The target was an IS6 family transposase from the Bacillus cereus group.

Target sequence: MKYFKGNQFKQNIILIAVGYYCRFSLSYRDVSETLKECGVSVHPTTVIHWVHEYGNLIYQMWKKKDKSTDLLGI

Starting nanobody, numbered sequentially along the chain: QVQLVESGGGVVQAGGSLRLSCAASGSISNYELLAWYRQAPGNVRRLVAAIMAGDGGTNYEDSVRGRFTISRDNAENTVSLQMNSLKPEDTAIYYCNVDRFDRRTGKRYTSWGQGTQVTVSS

The two are predicted to dock like this:
């Protein structure tokens, strides 16, 4: 019911981290520190790995949905 | 796009040391991450060690932490992996990698070396 399973929680954190990196002018270290403030300790190089693995996917998802720049709140 | 050439691999006894070197054909200052990966027979290529080009922060696979040290030489455009206390399970092909992601275009830019064999015998 209210369980976070490790894989689902990790997947959500990865998507948020990659999204933050891609959407804002944040460094990998900034994203790592932001996650640490939320209680998630990940090294900046782990964030880089996530971005390299998922960044194109996230970018393509936003590109397909963004027929108008205002739809995504940019 | 840079070309990468690894060197320093070979056969060594368990407990021994090797130093791998990766020479780039040009500047690697535009890349965000410099790394060594390894691939043992029948396994996928896995990250061993990484160093962030900007601030020099490092990360290591748990099984090599305390035994391996990644470093870079900005003047030589090289990245190195000092491997100490080698174990038979460290036997693999080791690959040098440089990588960056352009968030404005969504494109990833990566280069790999051809690999260098490290064999650790009992």
């Amino acid at each position: 019911m209210k369980y976070f399973k490790g894989n689902q929680f990790k997947q959500n954190i990865i998507l948020i981290a990659v999204g933050y990196y891609c959407r804002f002018s944040l460094s990998y270290r900034d994203v790592s520190e932001t996650l640490k403030e939320c209680g998630v300790s990940v090294h900046p190089t782990t964030v880089i790995h996530w971005v390299h693995e998922y960044g194109n996917l996230i970018y393509q998802m936003w590109k397909k949905k963004d027929k108008s720049t205002d739809l995504l709140g940019i | 796009q840079v070309q990468l050439v690894e060197s320093g691999g070979g056969v060594v006894q368990a407990g021994g040391s090797l130093r791998l070197s990766c020479a780039a054909s040009g500047s690697i200052s535009n890349y965000e991450l410099l790394a060594w990966y390894r691939q043992a027979p029948g396994n996928v290529r896995r990250l061993v060690a990484a160093i962030m080009a900007g601030d020099g922060g490092t990360n290591y696979e748990d099984s090599v932490r305390g035994r391996f040290t990644i470093s870079r030489d900005n003047a030589e455009n090289t990245v190195s992996l000092q491997m100490n206390s080698l174990k038979p399970e460290d036997t693999a092909i080791y690959y040098c990698n440089v990588d960056r992601f352009d968030r404005r275009t969504g494109k990833r830019y990566t280069s790999w070396g051809q690999g260098t064999q490290v064999t650790v015998s009992s």

All structures and binding outcomes here were computed predictions, not measurements.

Step 1 made E32G in CDR1 and N59Y in CDR2 of the starting nanobody. The start had no reliably modelled position on the target, so neither old residue had known contacts. Upon these substitutions, the complex was predicted to form less readily. Trading an acid for flexible glycine and a small amide for an aromatic ring left the placement uncertain, with no contacts to explain the decline. The start remained the running best.

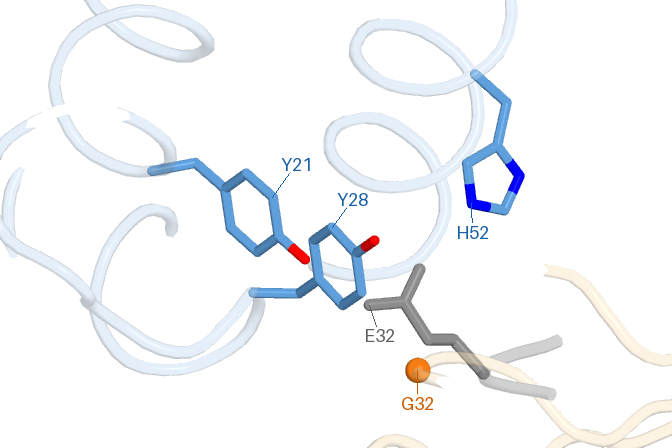
Binder E32G near target Y21, Y28 and H52, with the old side chain gray, the new one orange and target residues blue. The close-ups each come from a single predicted structure, whose polar contacts are dashed; the text follows the consensus of the predictions, so the two can differ.

Step 2 tried E32I and N59E at the same positions, again without known partners for the old residues. The predicted binding verdict was a worsening. The pair put a branched hydrophobe in CDR1 and an acid in CDR2, but gave no dependable binding mode from which to read a cause. It was dropped.

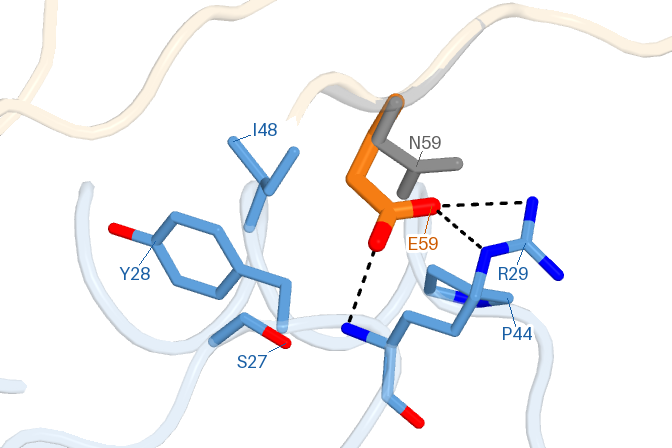
Binder N59E near target S27, Y28, R29, P44 and I48, with the old binder laid onto the new pose.

Step 3 combined T58P in CDR2 with F101G in CDR3, neither of which had an assignable contact beforehand. Against the running best, the variant lost on predicted affinity and was discarded. Its position stayed unresolved. Proline restricts the backbone and glycine gives up a large nonpolar surface, but whether either mattered could not be told.

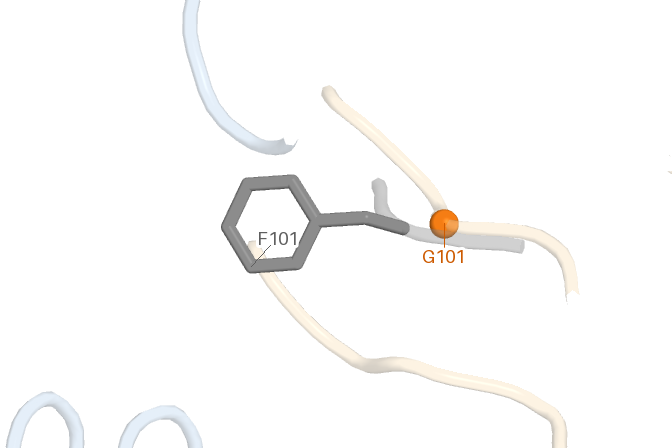
Binder F101G, with the old binder laid onto the new pose and no target residue close enough to be drawn.

Step 4 introduced L33F in CDR1 and R108Y in CDR3, where the old residues likewise had no established partners. The binder bearing both was predicted to underperform the running best. The added aromatic rings did not settle it on the target, so the decline had no structural explanation, and the start was retained.

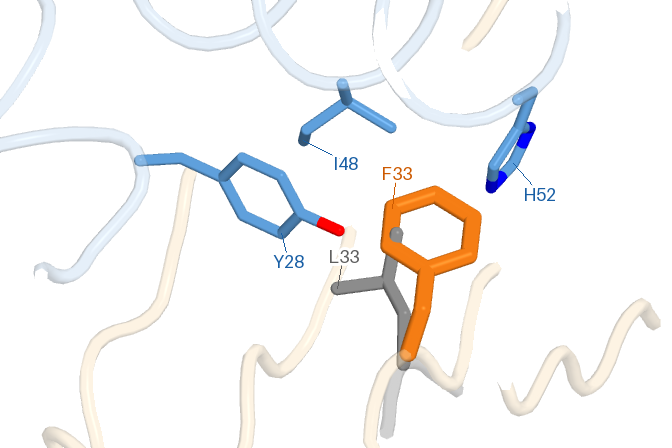
Binder L33F near target Y28, I48 and H52, with the old binder laid onto the new pose.

Step 5 made CDR3 more positive through D99N and F101K. What the aspartate and phenylalanine touched in the start was unknown. With these in place, the target was predicted to be engaged worse than by the running best. No trustworthy interface emerged to show why, and neither substitution was kept.

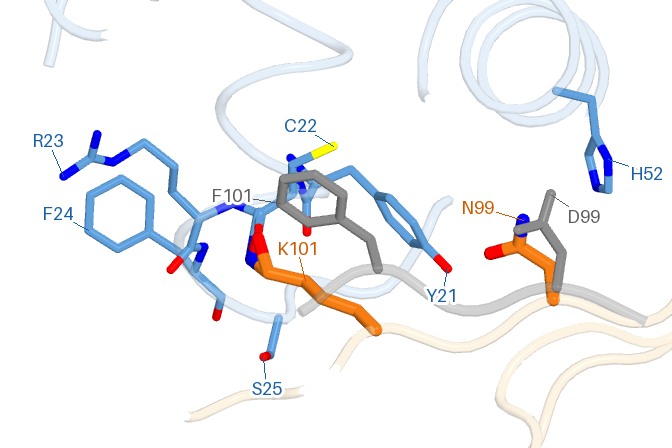
Binder F101K and D99N near target Y21, C22, R23, F24, S25 and H52, with the old binder laid onto the new pose.

Step 6 paired G57D in CDR2 with D99E in CDR3, also at positions without defined contacts. Upon this change, the modelled complex formed less readily. Adding one acid and lengthening another left the nanobody's location in doubt and the result unexplained. The start was still the running best.

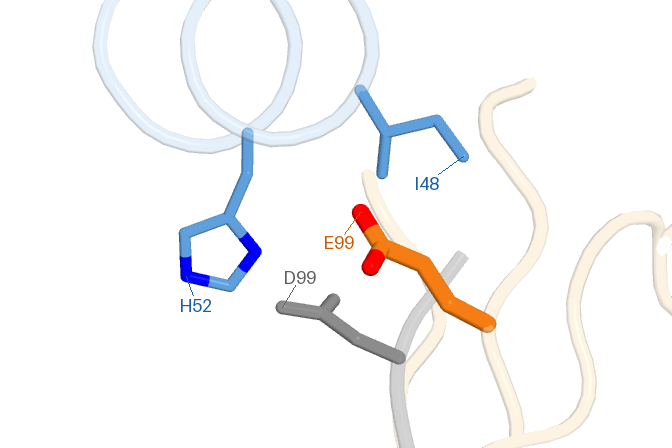
Binder D99E near target I48 and H52.

Step 7 made M52E and N59T, both in CDR2, where the methionine and asparagine had no known partners. The predicted binding verdict was a large improvement, and this variant became the running best.

The nanobody now had a defined position. Its E52 lay against target S27 and Y28, hydrogen-bonded to the backbone of Y28 and R29, and formed a salt bridge with R29. Binder T59 rested on target P44. Target residues 28 and 29 lie at the start of a helix, where exposed backbone NH groups suit a carboxylate. Glutamate could plausibly satisfy these and the arginine's charge together, which methionine could not. Threonine offered a compact surface for the proline ring. Because the substitutions arrived together, neither could be credited alone.

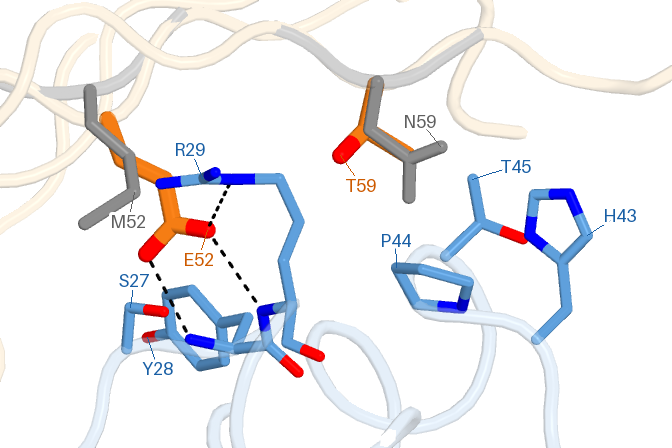
Binder M52E and N59T near target S27, Y28, R29, H43, P44 and T45, with the old binder laid onto the new pose.

Step 8 added T58Y in CDR2 and R108L in CDR3 to the new running best. Binder T58 had only grazed target R29, while R108 had lain against target H52 and hydrogen-bonded to it. Against the running best, this variant lost heavily on predicted affinity and was dropped.

Binder L108 kept contact with H52 without the hydrogen bond. The backbones of binder Y58 and G56 bonded to target R29, and binder F101 reached target Y59. However, binder E52 and D55 both lost their salt bridges to R29, and framework D62 lost its hydrogen bond to target H43. The bulky tyrosine may have rearranged CDR2, exchanging charge pairs for less favorable backbone contacts, although its effect was not isolated.

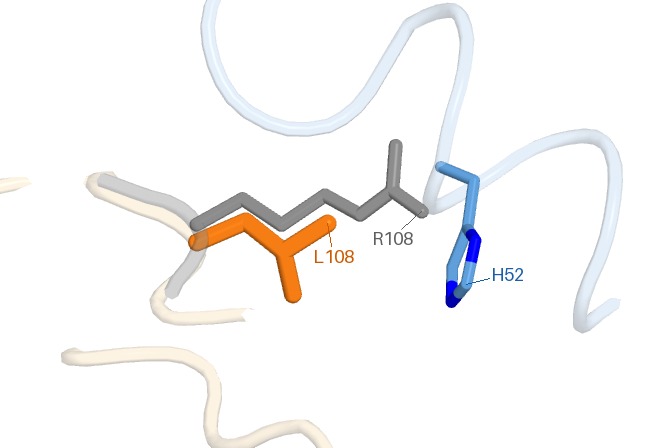
Binder R108L beside target H52.

Step 9 combined R108L with E32D in CDR1. Binder E32 had hydrogen-bonded to target Y21, and R108 had both bonded to and leaned on target H52. The binder bearing this pair was predicted to perform about like the running best, which was left unchanged.

The shorter D32 only brushed Y21, and L108 again lay against H52. Binder R103 also lost its hydrogen bond to the Y21 side chain and its close fit against target Y21 and S25. The contacts did not explain why these losses cost so little. The result did suggest that leucine was tolerable at 108, pointing toward T58Y as the likelier problem in step 8.

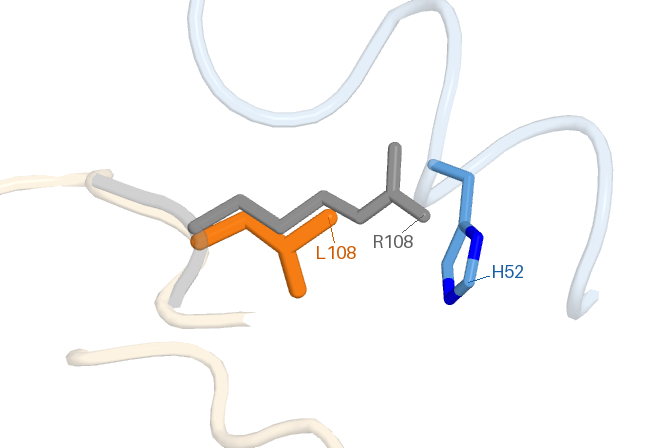
Binder R108L and the neighboring target H52.

Step 10 made A50Y in CDR2 and R103Q in CDR3. Binder A50 had made slight contact with target I48. R103 had nestled against target Y21, C22 and S25, hydrogen-bonding to the Y21 side chain and the backbone of Y21 and L26. With these substitutions in place, the target was predicted to be engaged far worse than by the running best.

The model no longer placed the nanobody reliably, and the pair was rejected. Glutamine lacks the reach and charge with which arginine can bind backbone carbonyls near the end of a helix. Tyrosine may also have been too large for the space by I48. Either could have accounted for the loss.

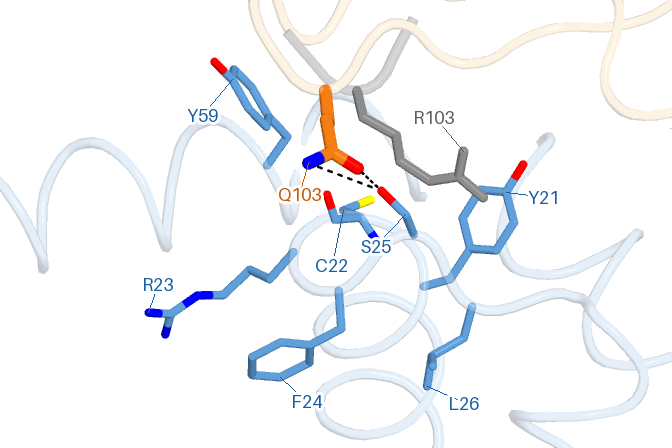
Binder R103Q near target Y21, C22, R23, F24, S25, L26 and Y59.

Step 11 tried E52L in CDR2 and R108P in CDR3. Binder E52 had held the backbone of target Y28 and R29 and paired with the R29 charge, while R108 had engaged target H52. Upon these substitutions, the complex was predicted to form far less readily, and the running best stood.

The defined binding mode disappeared. Leucine, like the original methionine, could supply neither the hydrogen bonds nor the salt bridge, which fitted a need for an acid at binder position 52. Proline could also have distorted CDR3, so this was not a clean test.

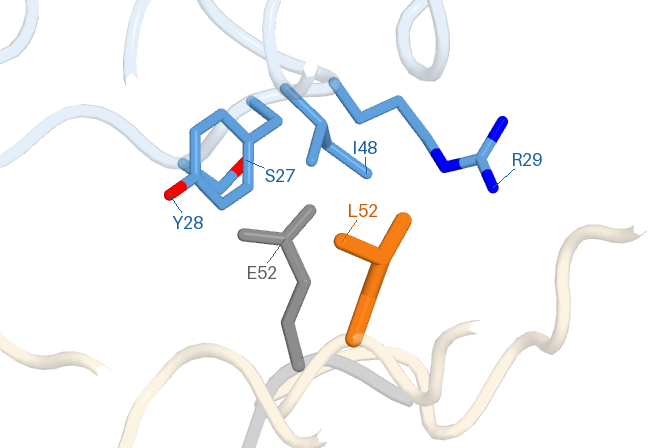
Binder E52L near target S27, Y28, R29 and I48.

Step 12 changed CDR3 with R103M and T105K. Binder R103 had made its bonds and close contacts across target Y21, C22, S25 and L26, whereas T105 had only skimmed target N56, Y59 and Q60. The predicted binding verdict was a large worsening, so neither was kept.

Again the placement became uncertain. Methionine preserves much of arginine's length but cannot donate side-chain hydrogen bonds. Together with the glutamine variant, this suggested that the site wanted the guanidinium group itself, though both replacements had come with a second substitution.

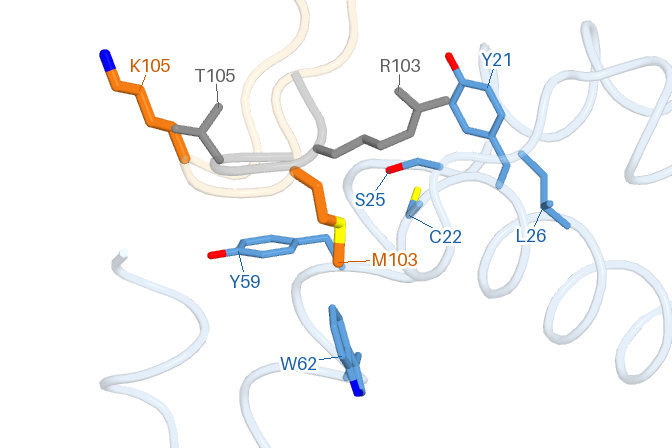
Binder R103M and T105K near target Y21, C22, S25, L26, Y59 and W62.

Step 13 made D99S and R108L in CDR3. Both old residues had lain against target H52 and hydrogen-bonded to it. Against the running best, the variant won on predicted affinity, and it became the new running best.

Binder S99 scarcely reached H52, while L108 stayed against its ring. The gain therefore came despite lost hydrogen bonds, and the contacts alone did not explain it. One possibility was that a small neutral residue and a hydrophobe cost less to bury beside the histidine than charged side chains did. R108L had not brought a gain with its earlier partners, so the benefit could be assigned only to this combination.

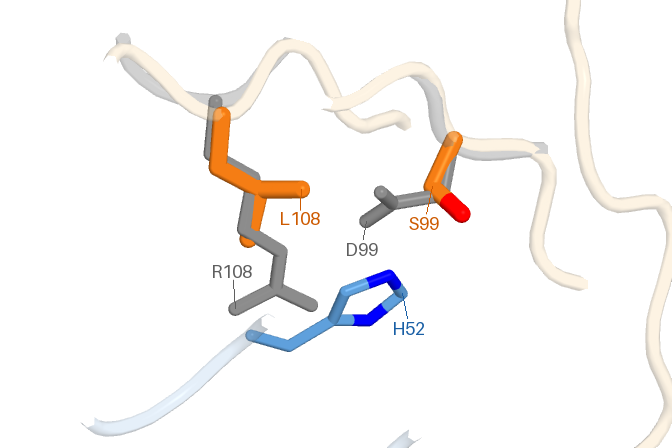
Binder R108L and D99S beside target H52.

Step 14 introduced L33T in CDR1 and D55N in CDR2. Binder L33 had fitted against target Y28 and I48, and D55 had formed a salt bridge with target R29. The binder bearing these was predicted to underperform the running best by a wide margin and was discarded.

T33 made only faint contact with Y28, and N55 with target S27. Binder E52 also lost its salt bridge and its hydrogen bonds to the target backbone. New hydrogen bonds from the binder's T58 backbone to R29 and from S99 to target H52 did not compensate. Shrinking the hydrophobe and neutralizing the acid probably loosened the whole region around Y28 and R29, with each one's share unknown.

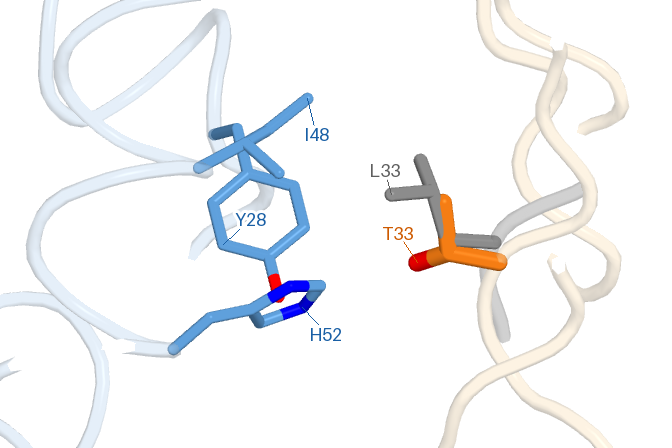
Binder L33T near target Y28, I48 and H52.

Step 15 made G106R and K107R in CDR3. The backbone of binder G106 had hydrogen-bonded to target N56, which K107 had touched lightly. With both arginines in place, the target was predicted to be engaged worse than by the running best, and they were not carried forward.

Binder R106 lay on target Y59 without the bond to N56, and R107 remained peripheral. Binder Y37 and S99 gained hydrogen bonds to target H52, and T59 met target T45. Meanwhile, binder F101 came away from target Y21 and V51, and the Y60 backbone lost its bond to target H43. A side chain at 106 may have shifted the loop and unseated the phenylalanine.

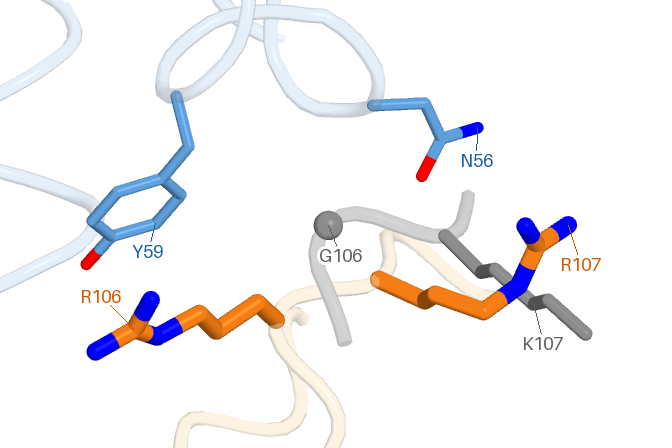
Binder G106R and K107R near target N56 and Y59.

Step 16 paired D55E in CDR2 with G106T in CDR3. Binder D55 had been salt-bridged to target R29, and G106 had bonded through its backbone to target N56. Upon these substitutions, the complex was predicted to form less readily, and the running best was retained.

Binder T106 sat against target G55, N56 and Y59 and hydrogen-bonded to N56, but the binder's R104 backbone lost its bond to Y59. E55 found no lasting partner, and E52 lost its salt bridge to R29, which bonded to the binder's G56 backbone instead. Keeping the charge at 55 was apparently not enough if the length changed, though the threonine may also have disturbed CDR3.

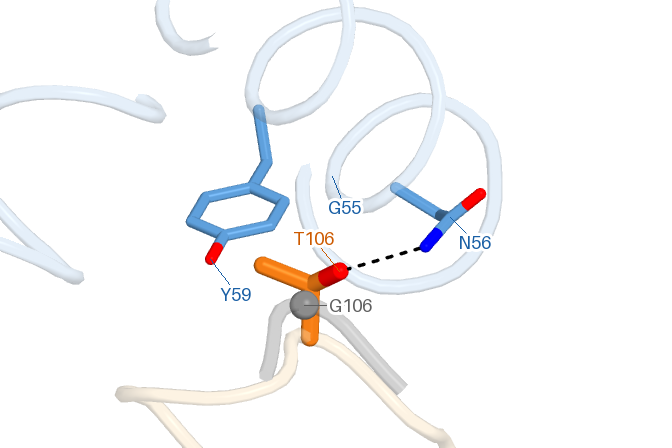
Binder G106T near target G55, N56 and Y59.

The best design overall came from step 13 and carried M52E, N59T, D99S and R108L. It was predicted to bind far better than the start, with moderate confidence in the modelled interface.

Final sequence: QVQLVESGGGVVQAGGSLRLSCAASGSISNYELLAWYRQAPGNVRRLVAAIEAGDGGTTYEDSVRGRFTISRDNAENTVSLQMNSLKPEDTAIYYCNVSRFDRRTGKLYTSWGQGTQVTVSS

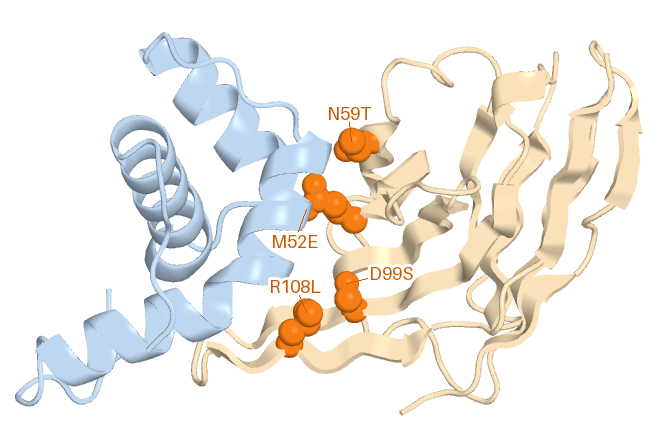
The final complex, with the target pale blue, the binder pale orange and side chains that differ from the start as orange spheres.

The predictions favored a binder with acids facing target R29: glutamate at 52, which also held the backbone of Y28 and R29, and aspartate at 55. They favored arginine at 103 for the backbone of target Y21 and L26. Nonpolar contact came from binder L33 on target Y28 and I48, framework L47 on T45 and I48, and F101 on Y21, C22, V51 and G55. A compact threonine at 59 suited target P44, and serine at 99 with leucine at 108 was preferred beside target H52. Supporting hydrogen bonds ran from binder E32 to target Y21 and Y28, from the Y60 backbone and D62 to target H43, and from the backbones of R104 and G106 to target Y59 and N56, respectively.

With the caution that every substitution was tested in a pair, the predictions argued against a hydrophobe at 52, a neutral or longer residue at 55, a smaller one at 33, bulky rings at 50 or 58, and replacing R103 or G106. New contacts elsewhere did not make up for the loss in any variant that gave up the salt bridges to target R29.